# Antibody variants against a DUF2533 domain-containing protein

The target is a DUF2533 domain-containing protein from Bacillaceae.

Target sequence: MSVHKGISDQLRQKNREISLFIQLDKEREAAITAAVDRCEANEPFTTDRINELASQINELAKQGSIPTRTYVTNAMIEEYVQKRR

Starting antibody Fv, numbered sequentially along each chain: VH: QVQLVQSGAEVKKPGSSVKVSCKASGGSFVDYAYSWVRQAPGQGLEYLGEVILYLDKTNYNKKFKGRVTITADKSTSTAYMELSSLRSEDTAVYYCARGPIIHLPFGDALGYWGQGTMVTVSS VL: DVVMTQSPLSLPVTLGQPASISCRSSQSVRPLFEPAALNWFQQRPGQSPRRLIYKESTLDSGVPDRFSGSGSGTDFTLKISRVEAEDVGVYYCMQSFQLPLTFGQGTKLEIK

Predicted complex (target, then binder):
């Protein structure tokens, strides 16, 4: 009874961690898209939000099965936009 | 040590069904995705679908139009693939493979494979 | 579906010589600022596939370092620096960027 309940709680916690990763990664992709769009428009941009999300993802990844994310610099955004022109 | 041991070869008649098993050992069964891939004689590899136990999710290749059912049994650490309405072109080796729960879009998929199960469909 | 196209489909190689297998995806399989979701598998005669490379260029555990993977855009390459007799088999690329997972047609490597 209690052992079965404890295993159920562990599974629910891991499911919440995976769901959080999926949400954070979607937000990170959106933030990258926003930075690219501003760079293409020759507007000021930062990668602060991208890297805050990556930091949160990388903290979750210490649990084992969640992939890590690369931090993104302004230069990486600029280079990506330049290669597309 | 990861092992995926599949059930033995099957000979089936057209119109019937086959259910192939894949028993996993080495690690926690529920922590992975289990995929099924087939290979017709002399041909390449074709993805059928997967079960992701932790997310209570299954995904299927639409080419099979509901003929494939993928399930798993936590108590025996065994994944299953059932293919119904068998045709001669379903003759193939059927593989199970294991990968991380979060494999899309990240390129870490199908890292461990079973030995394969030959399914022959003939009259 | 993402179509994966390999070339050549047949690759005879002299022992000790390099080999190169190309794979092209019909669309990007690359998350921004991350490695491509591109895997390479080896299937020796009569055996199950074995993964060699994942995430475009990461060598899987136990795979000899004479194997390497690289890519740019939608073009990917598997290289074997010096072919050995045990390398005979069929090589497949596979994308795991989106469902369904899709494989290239395979490249049969033979010793001549």
């Amino acid at each position: 009874m209690s052992v079965h309940k404890g295993i159920s709680d562990q599974l629910r916690q891991k499911n919440r961690e995976i769901s959080l990763f999926i949400q954070l990664d979607k937000e990170r992709e959106a933030a990258i898209t926003a930075a690219v769009d501003r760079c293409e428009a020759n507007e000021p941009f930062t990668t602060d939000r991208i890297n805050e999300l990556a930091s949160q993802i990388n903290e979750l990844a210490k649990q084992g099965s969640i992939p890590t994310r690369t931090y993104v610099t302004n230069a990486m955004i600029e280079e990506y936009v330049q290669k597309r022109r | 040590q990861v092992q995926l041991v599949q059930s033995g070869a099957e000979v089936k008649k057209p119109g019937s069904s086959v259910k192939v098993s894949c028993k996993a050992s080495g690690g926690s069964f529920v922590d992975y995705a289990y995929s099924w891939v087939r290979q017709a004689p002399g041909q390449g590899l074709e993805y059928l679908g997967e079960v992701i136990l932790y997310l209570d999710k299954t995904n299927y290749n639409k080419k099979f139009k509901g003929r494939v059912t993928i399930t798993a049994d936590k108590s025996t650490s065994t994944a299953y693939m059932e293919l119904s309405s068998l045709r001669s072109e379903d003759t193939a080796v059927y593989y199970c493979a294991r990968g991380p729960i979060i494999h899309l879009p990240f390129g870490d998929a199908l890292g461990y494979w079973g030995q394969g199960t030959m399914v022959t469909v003939s009259s | 579906d993402v179509v994966m196209t390999q070339s050549p489909l047949s690759l005879p190689v002299t022992l000790g010589q390099p080999a190169s297998i190309s794979c092209r995806s019909s669309q990007s399989v690359r998350p921004l600022f991350e490695p491509a979701a591109l895997n390479w598998f080896q299937q020796r005669p009569g055996q199950s596939p074995r993964r060699l490379i994942y995430k475009e260029s990461t060598l899987d555990s136990g795979v000899p370092d004479r194997f390497s993977g690289s890519g740019s855009g939608t073009d990917f390459t598997l290289k074997i620096s010096r072919v050995e007799a045990e390398d005979v088999g069929v090589y497949y690329c596979m994308q795991s960027f989106q469902l369904p997972l899709t494989f290239g047609q395979g490249t049969k490597l033979e010793i001549k």

All structures and binding effects described here come from computation rather than measurement.

## CDR-L1 and the heavy-chain loops

In the first trial, light F33→H destabilizes the modeled complex relative to the starting design, which serves as the baseline. The phenylalanine, in CDR-L1, lies against target I32, V72, M76, I77 and Y80. Histidine cannot be placed reliably, but its smaller, more polar ring probably suits this hydrophobic patch less well.

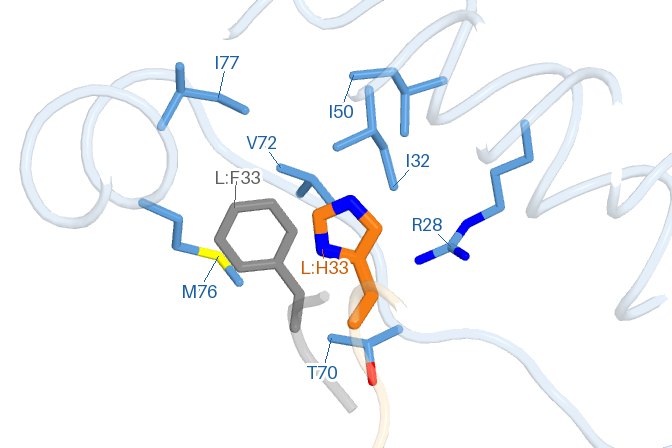
Light F33→H is overlaid on the baseline pose near target I32, V72 and M76, with the old side chain gray, the new one orange and target residues blue. Dashes in these pictures mark polar contacts in a single prediction; the text follows the consensus of the predictions, so the two can differ.

For light F33→D, the predicted verdict is destabilizing. The new residue's position is uncertain, although replacing an aromatic ring with a short carboxylate would plausibly sacrifice packing and bring a charge into nonpolar surroundings.

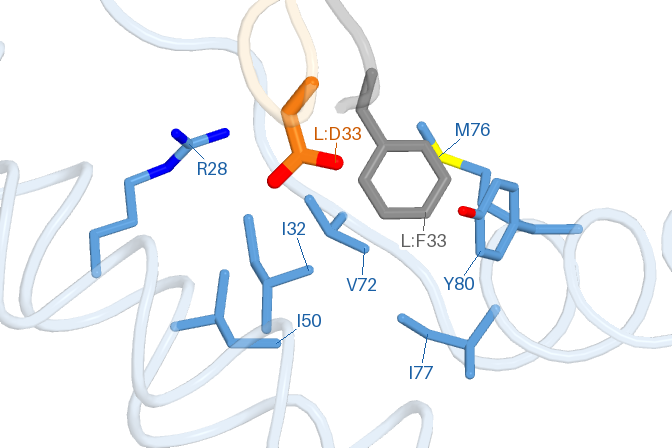
Light F33→D is overlaid on the baseline pose near target I32, V72, I77 and Y80.

Relative to the baseline, heavy D31→P in CDR-H1 leaves the predicted association essentially unaltered. Both residues only graze target K14. A hydrogen bond from heavy Y54 to the backbone of target L11 disappears without evident cost, and the mutation is not retained.

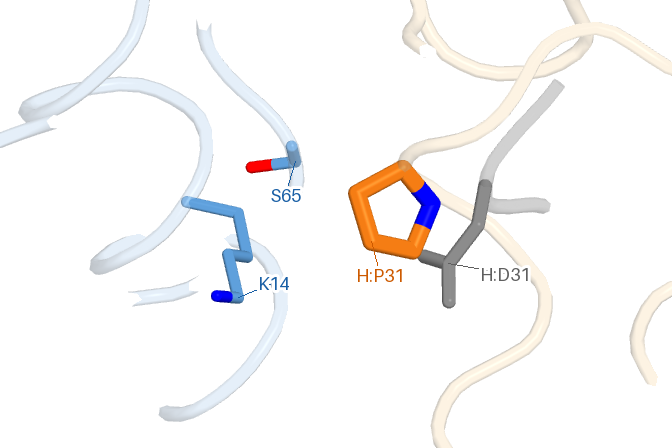
Heavy D31→P is shown with target K14 and S65.

According to the prediction, heavy F106→T with light E34→D makes the binder worse at holding the target. In the baseline, heavy F106 in CDR-H3 rests on target P67 and R69, while light E34 forms a salt bridge with target R28 and hydrogen bonds with T70. Neither replacement is placed with confidence. The shorter aspartate may fall short of these partners, but the two effects cannot be separated.

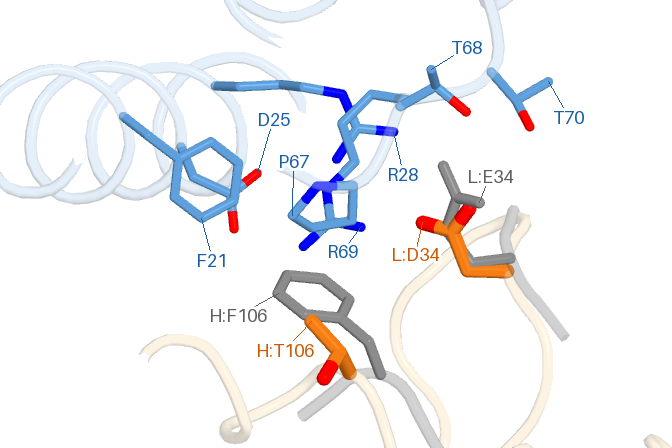
Light E34→D and heavy F106→T are shown with target R28, P67, R69 and T70.

When light F33→V is modeled, the complex is destabilized. Valine's contacts are uncertain, yet the result suggests that hydrophobicity alone is insufficient and that spanning the patch from target I32 to Y80 takes a larger side chain.

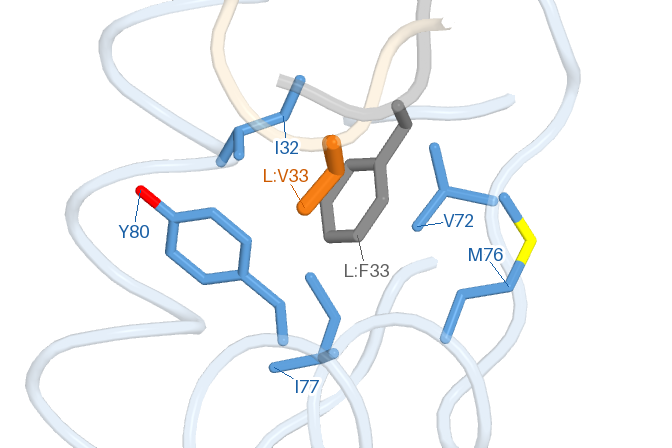
Light F33→V is shown with target I32, V72, M76, I77 and Y80.

The variant light F33→K is computed to be destabilizing for binding. Lysine has no dependable modeled position; it offers length, but its flexible, charged side chain is presumably a poor substitute for a flat nonpolar ring. The starting design remains the baseline.

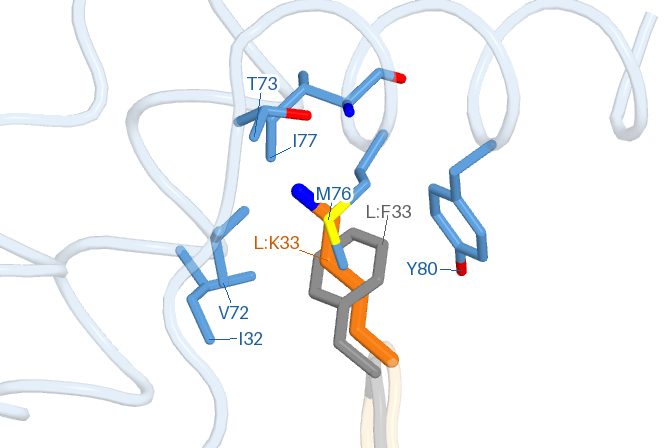
Light F33→K is overlaid on the baseline pose near target V72, M76, I77 and Y80.

## The target surface around F21, D25 and P67

Relative to the baseline, heavy P105→Y with light P31→R greatly strengthens the predicted association. Neither proline has a persistent contact with the target. Heavy Y105, in CDR-H3, now lies against target F21 and I22, and its backbone hydrogen-bonds to target R69. Light R31, in CDR-L1, forms a salt bridge with target D25 and touches E29, despite the nearby positive charge of target R69.

Their neighbors also adjust: heavy F106 exchanges target R69 for S65 and I66, and the light F33 backbone gains a hydrogen bond to target T70. Added packing, charge pairing and freedom from proline's backbone constraints may all contribute, so neither mutation alone can be credited. Both enter the baseline.

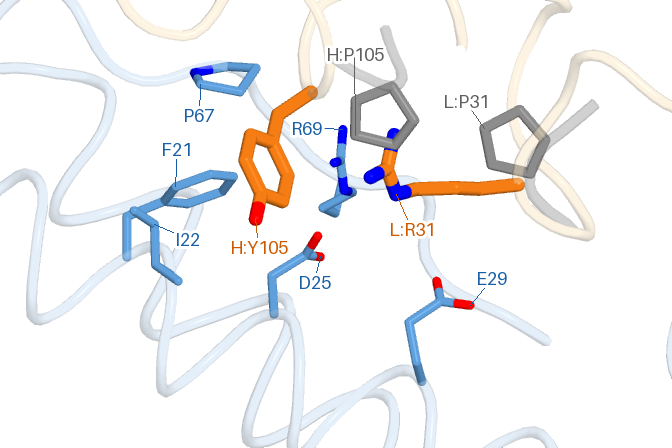
Heavy P105→Y and light P31→R are shown with target F21, I22, D25, E29 and R69.

Heavy F106→S is predicted to make the binder better at holding the target, and is carried forward. Phenylalanine covers target S65, I66 and P67, whereas serine meets only P67. The contacts do not explain the gain, though a small polar residue may be easier to accommodate beside this loop.

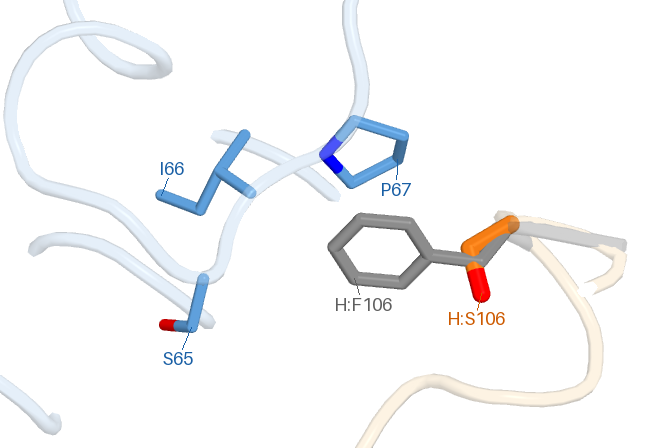
Heavy F106→S is shown with target S65, I66 and P67.

## CDR-H2 and the target helix around N15

Modeling heavy Y54→L stabilizes the complex, and this mutation joins the baseline. Tyrosine contacts target L11, K14, N15 and I18 and hydrogen-bonds to the backbone of L11 and N15. Leucine gives up those bonds and the I18 contact, but keeps the remaining packing and bonds to target N15 through its own backbone. Elsewhere, light L32 gains contact with target I32. A compact aliphatic side chain may simply fit this helix face better.

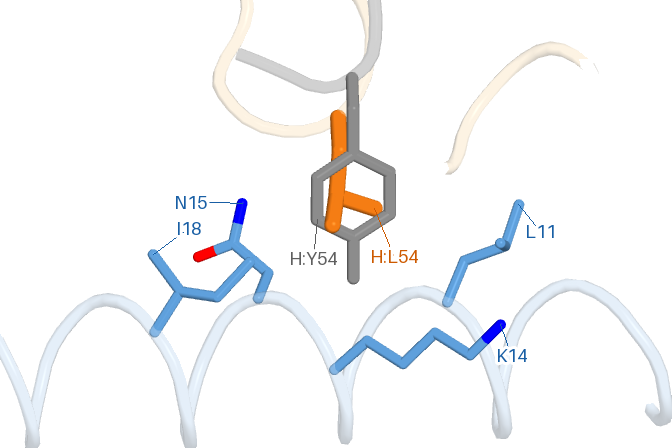
Heavy Y54→L is shown with target L11, K14, N15 and I18.

## The target's acidic patch and the loop around T70

The computed verdict on heavy S106→Y with light R31→D is destabilizing. Tyrosine keeps serine's contact with target P67. Aspartate pairs with target R69, but puts negative charge beside target D25 and E29, where arginine is complementary. Heavy I102 also loses target P67, and heavy Y105 loses F21 and I22. Repulsion and lost packing plausibly outweigh new contacts at light F33 and E34, although neither mutation is tested alone.

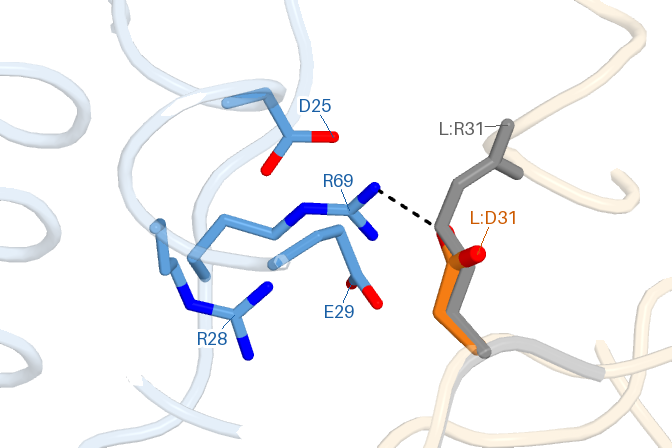
Light R31→D is shown with target D25, R28, E29 and R69.

Compared with the baseline, heavy I102→V with light E34→H does not appreciably alter the predicted association. In CDR-H3, valine retains target F21 and P67 but loses I66. Histidine preserves glutamate's contact with target R69 and its hydrogen bond to the T70 backbone. The bond to the T70 side chain is lost, as is the one from the light F33 backbone. The pair appears tolerated but is not adopted.

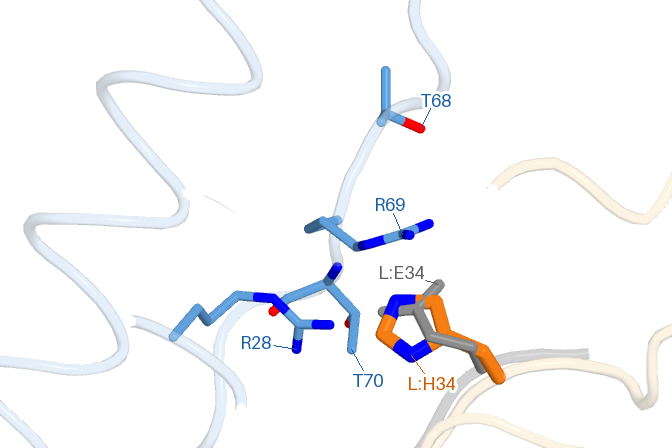
Light E34→H is shown with target R28, R69 and T70.

According to the prediction, heavy Y105→R makes the binder no better or worse at holding the target. Arginine keeps the contact with target F21 and the backbone bond to R69, loses I22, and forms salt bridges with D25 and E29 close to the like-charged R69. Light R31 switches its salt bridge from target D25 to E29, among other shifts. Charge pairing may roughly offset lost packing, and tyrosine stays.

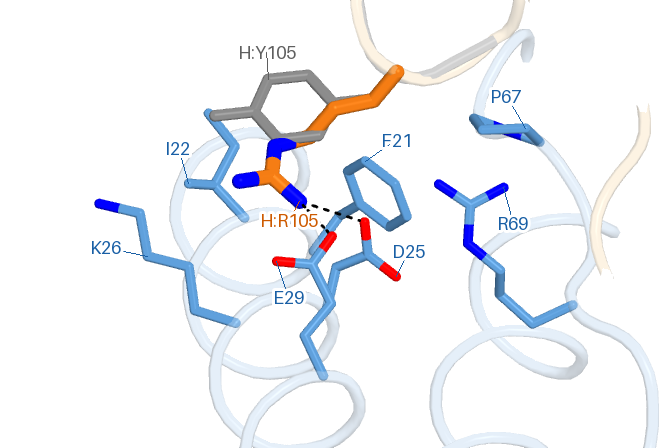
Heavy Y105→R is shown with target F21, I22, D25, E29 and R69.

When heavy V30→I and light E34→Q are modeled together, the complex is strongly destabilized. In CDR-H1, isoleucine touches target L11 just as valine does. Glutamine stays against target R69 but loses glutamate's hydrogen bonds to T70, and light F33 also loses its bond to that residue. These losses point toward the light-chain mutation, though the heavy-chain one may contribute.

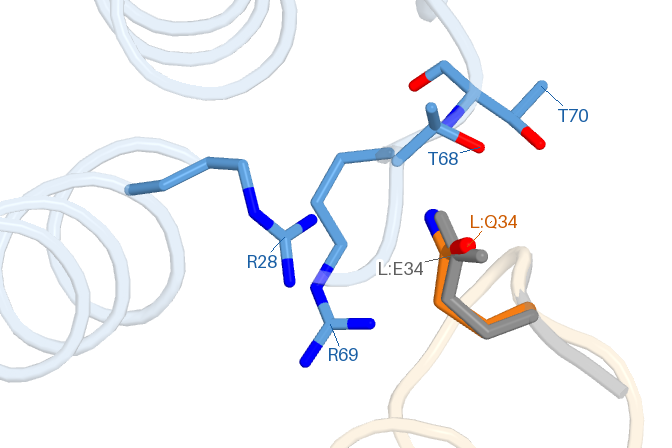
Light E34→Q is shown with target R28, R69 and T70.

Light E34→Y is computed to be destabilizing for binding. Tyrosine only brushes target P67, T68 and R69, and the hydrogen bonds from light positions 33 and 34 to target T70 disappear. Because the tolerated histidine variant keeps the bond to the T70 backbone, that interaction may be the one that matters most here.

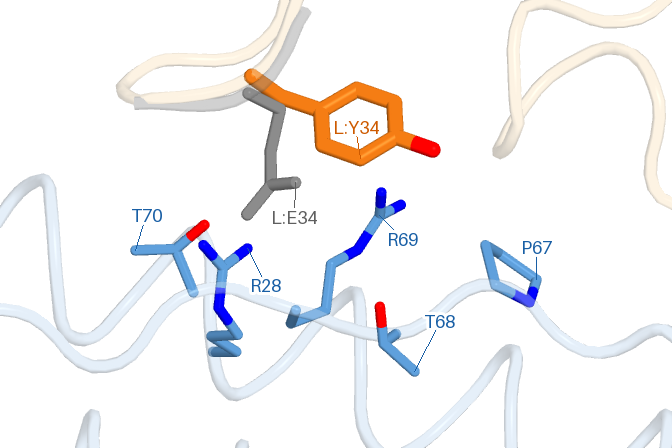
Light E34→Y is shown with target P67, T68, R69 and T70.

## Nonpolar contacts of CDR-H2 and CDR-L1

Relative to the baseline, heavy L55→I leaves the predicted association about the same and is not kept. The CDR-H2 leucine rests against target I18, whereas isoleucine only skims N15, and light L32 loses target I32. These particular contacts therefore seem to contribute little.

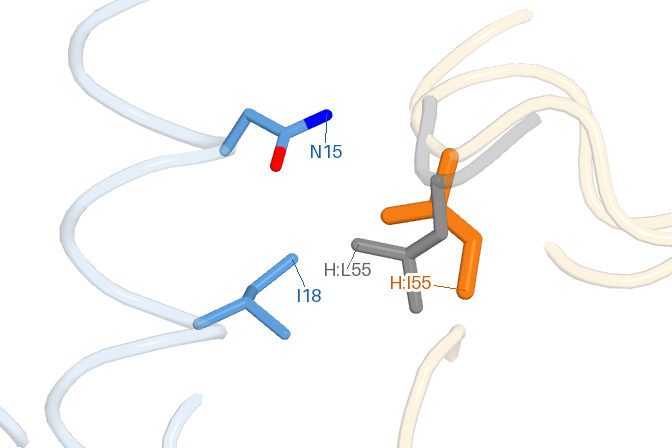
Heavy L55→I is shown with target N15 and I18.

Light L32→W with light F33→T is predicted to make the binder far worse at holding the target. Leucine contacts target I32 and Y80; tryptophan also takes over V72, M76 and I77 from phenylalanine and bonds to target R28 through its backbone. Threonine meets target T70 and hydrogen-bonds to R28, while light R31 loses target D25 and E29. Covering the hydrophobic patch from the adjacent position may thus disturb the rest of CDR-L1.

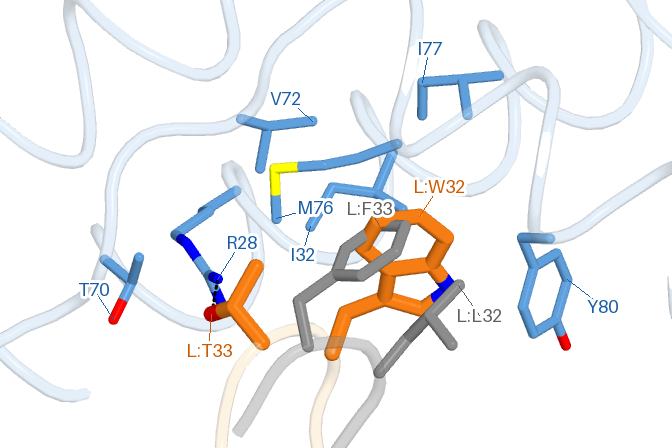
Light L32→W and F33→T are shown with target R28, I32, T70, V72 and Y80.

Modeling heavy L54→K with heavy L55→S destabilizes the complex. Lysine still touches target N15 but loses the backbone hydrogen bond and the packing against L11 and K14, while serine relinquishes target I18. Light E34 gains a salt bridge with target R28, which apparently cannot compensate for removing both leucines from the helix face.

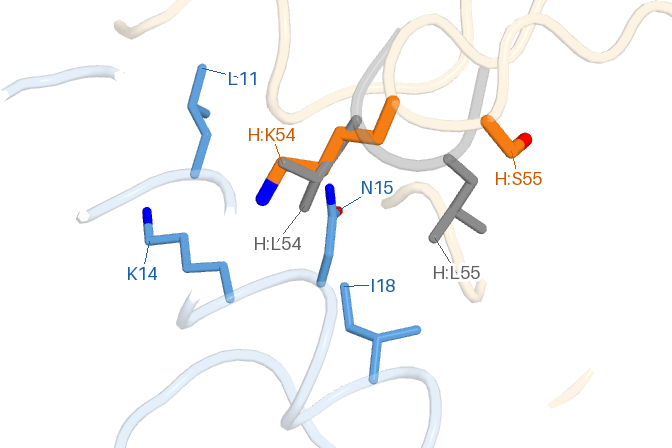
Heavy L54→K and L55→S are shown with target L11, K14, N15 and I18.

## The interface as a whole

The best design carries heavy Y54→L, P105→Y and F106→S together with light P31→R. It is predicted to bind far better than the starting design, and its interface is modeled with confidence.

Final sequence: VH: QVQLVQSGAEVKKPGSSVKVSCKASGGSFVDYAYSWVRQAPGQGLEYLGEVILLLDKTNYNKKFKGRVTITADKSTSTAYMELSSLRSEDTAVYYCARGPIIHLYSGDALGYWGQGTMVTVSS VL: DVVMTQSPLSLPVTLGQPASISCRSSQSVRRLFEPAALNWFQQRPGQSPRRLIYKESTLDSGVPDRFSGSGSGTDFTLKISRVEAEDVGVYYCMQSFQLPLTFGQGTKLEIK

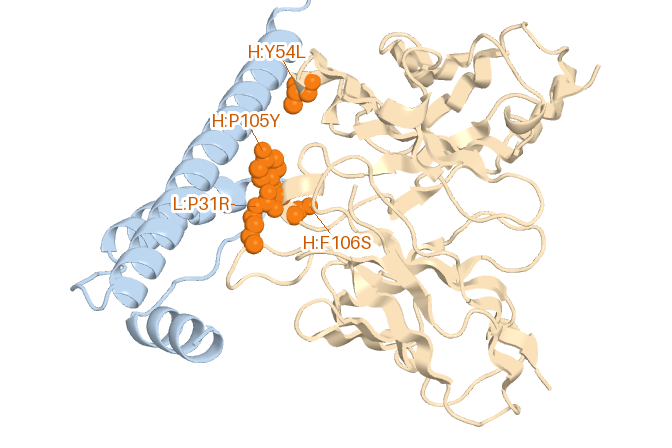
The final complex is shown with the target pale blue, the binder pale orange and the side chains that differ from the start as orange spheres.

On the light chain, the predictions favor phenylalanine at position 33 against target V72, M76, I77 and Y80, and a residue at 34, such as glutamate, that hydrogen-bonds to the target T70 backbone. They also favor arginine at light 31, facing target D25 and E29, in combination with tyrosine or arginine at heavy 105 against target F21. Elsewhere on the heavy chain, they prefer leucine to tyrosine at 54 and serine to phenylalanine at 106, and tolerate conservative aliphatic exchanges at 55 and 102.

The predictions disfavor small, polar or charged replacements for light F33, even with tryptophan beside them, and residues at light 34 that abandon target T70. On the less direct evidence of paired mutations, they also argue against an acidic residue at light 31 and polar side chains at both heavy 54 and 55.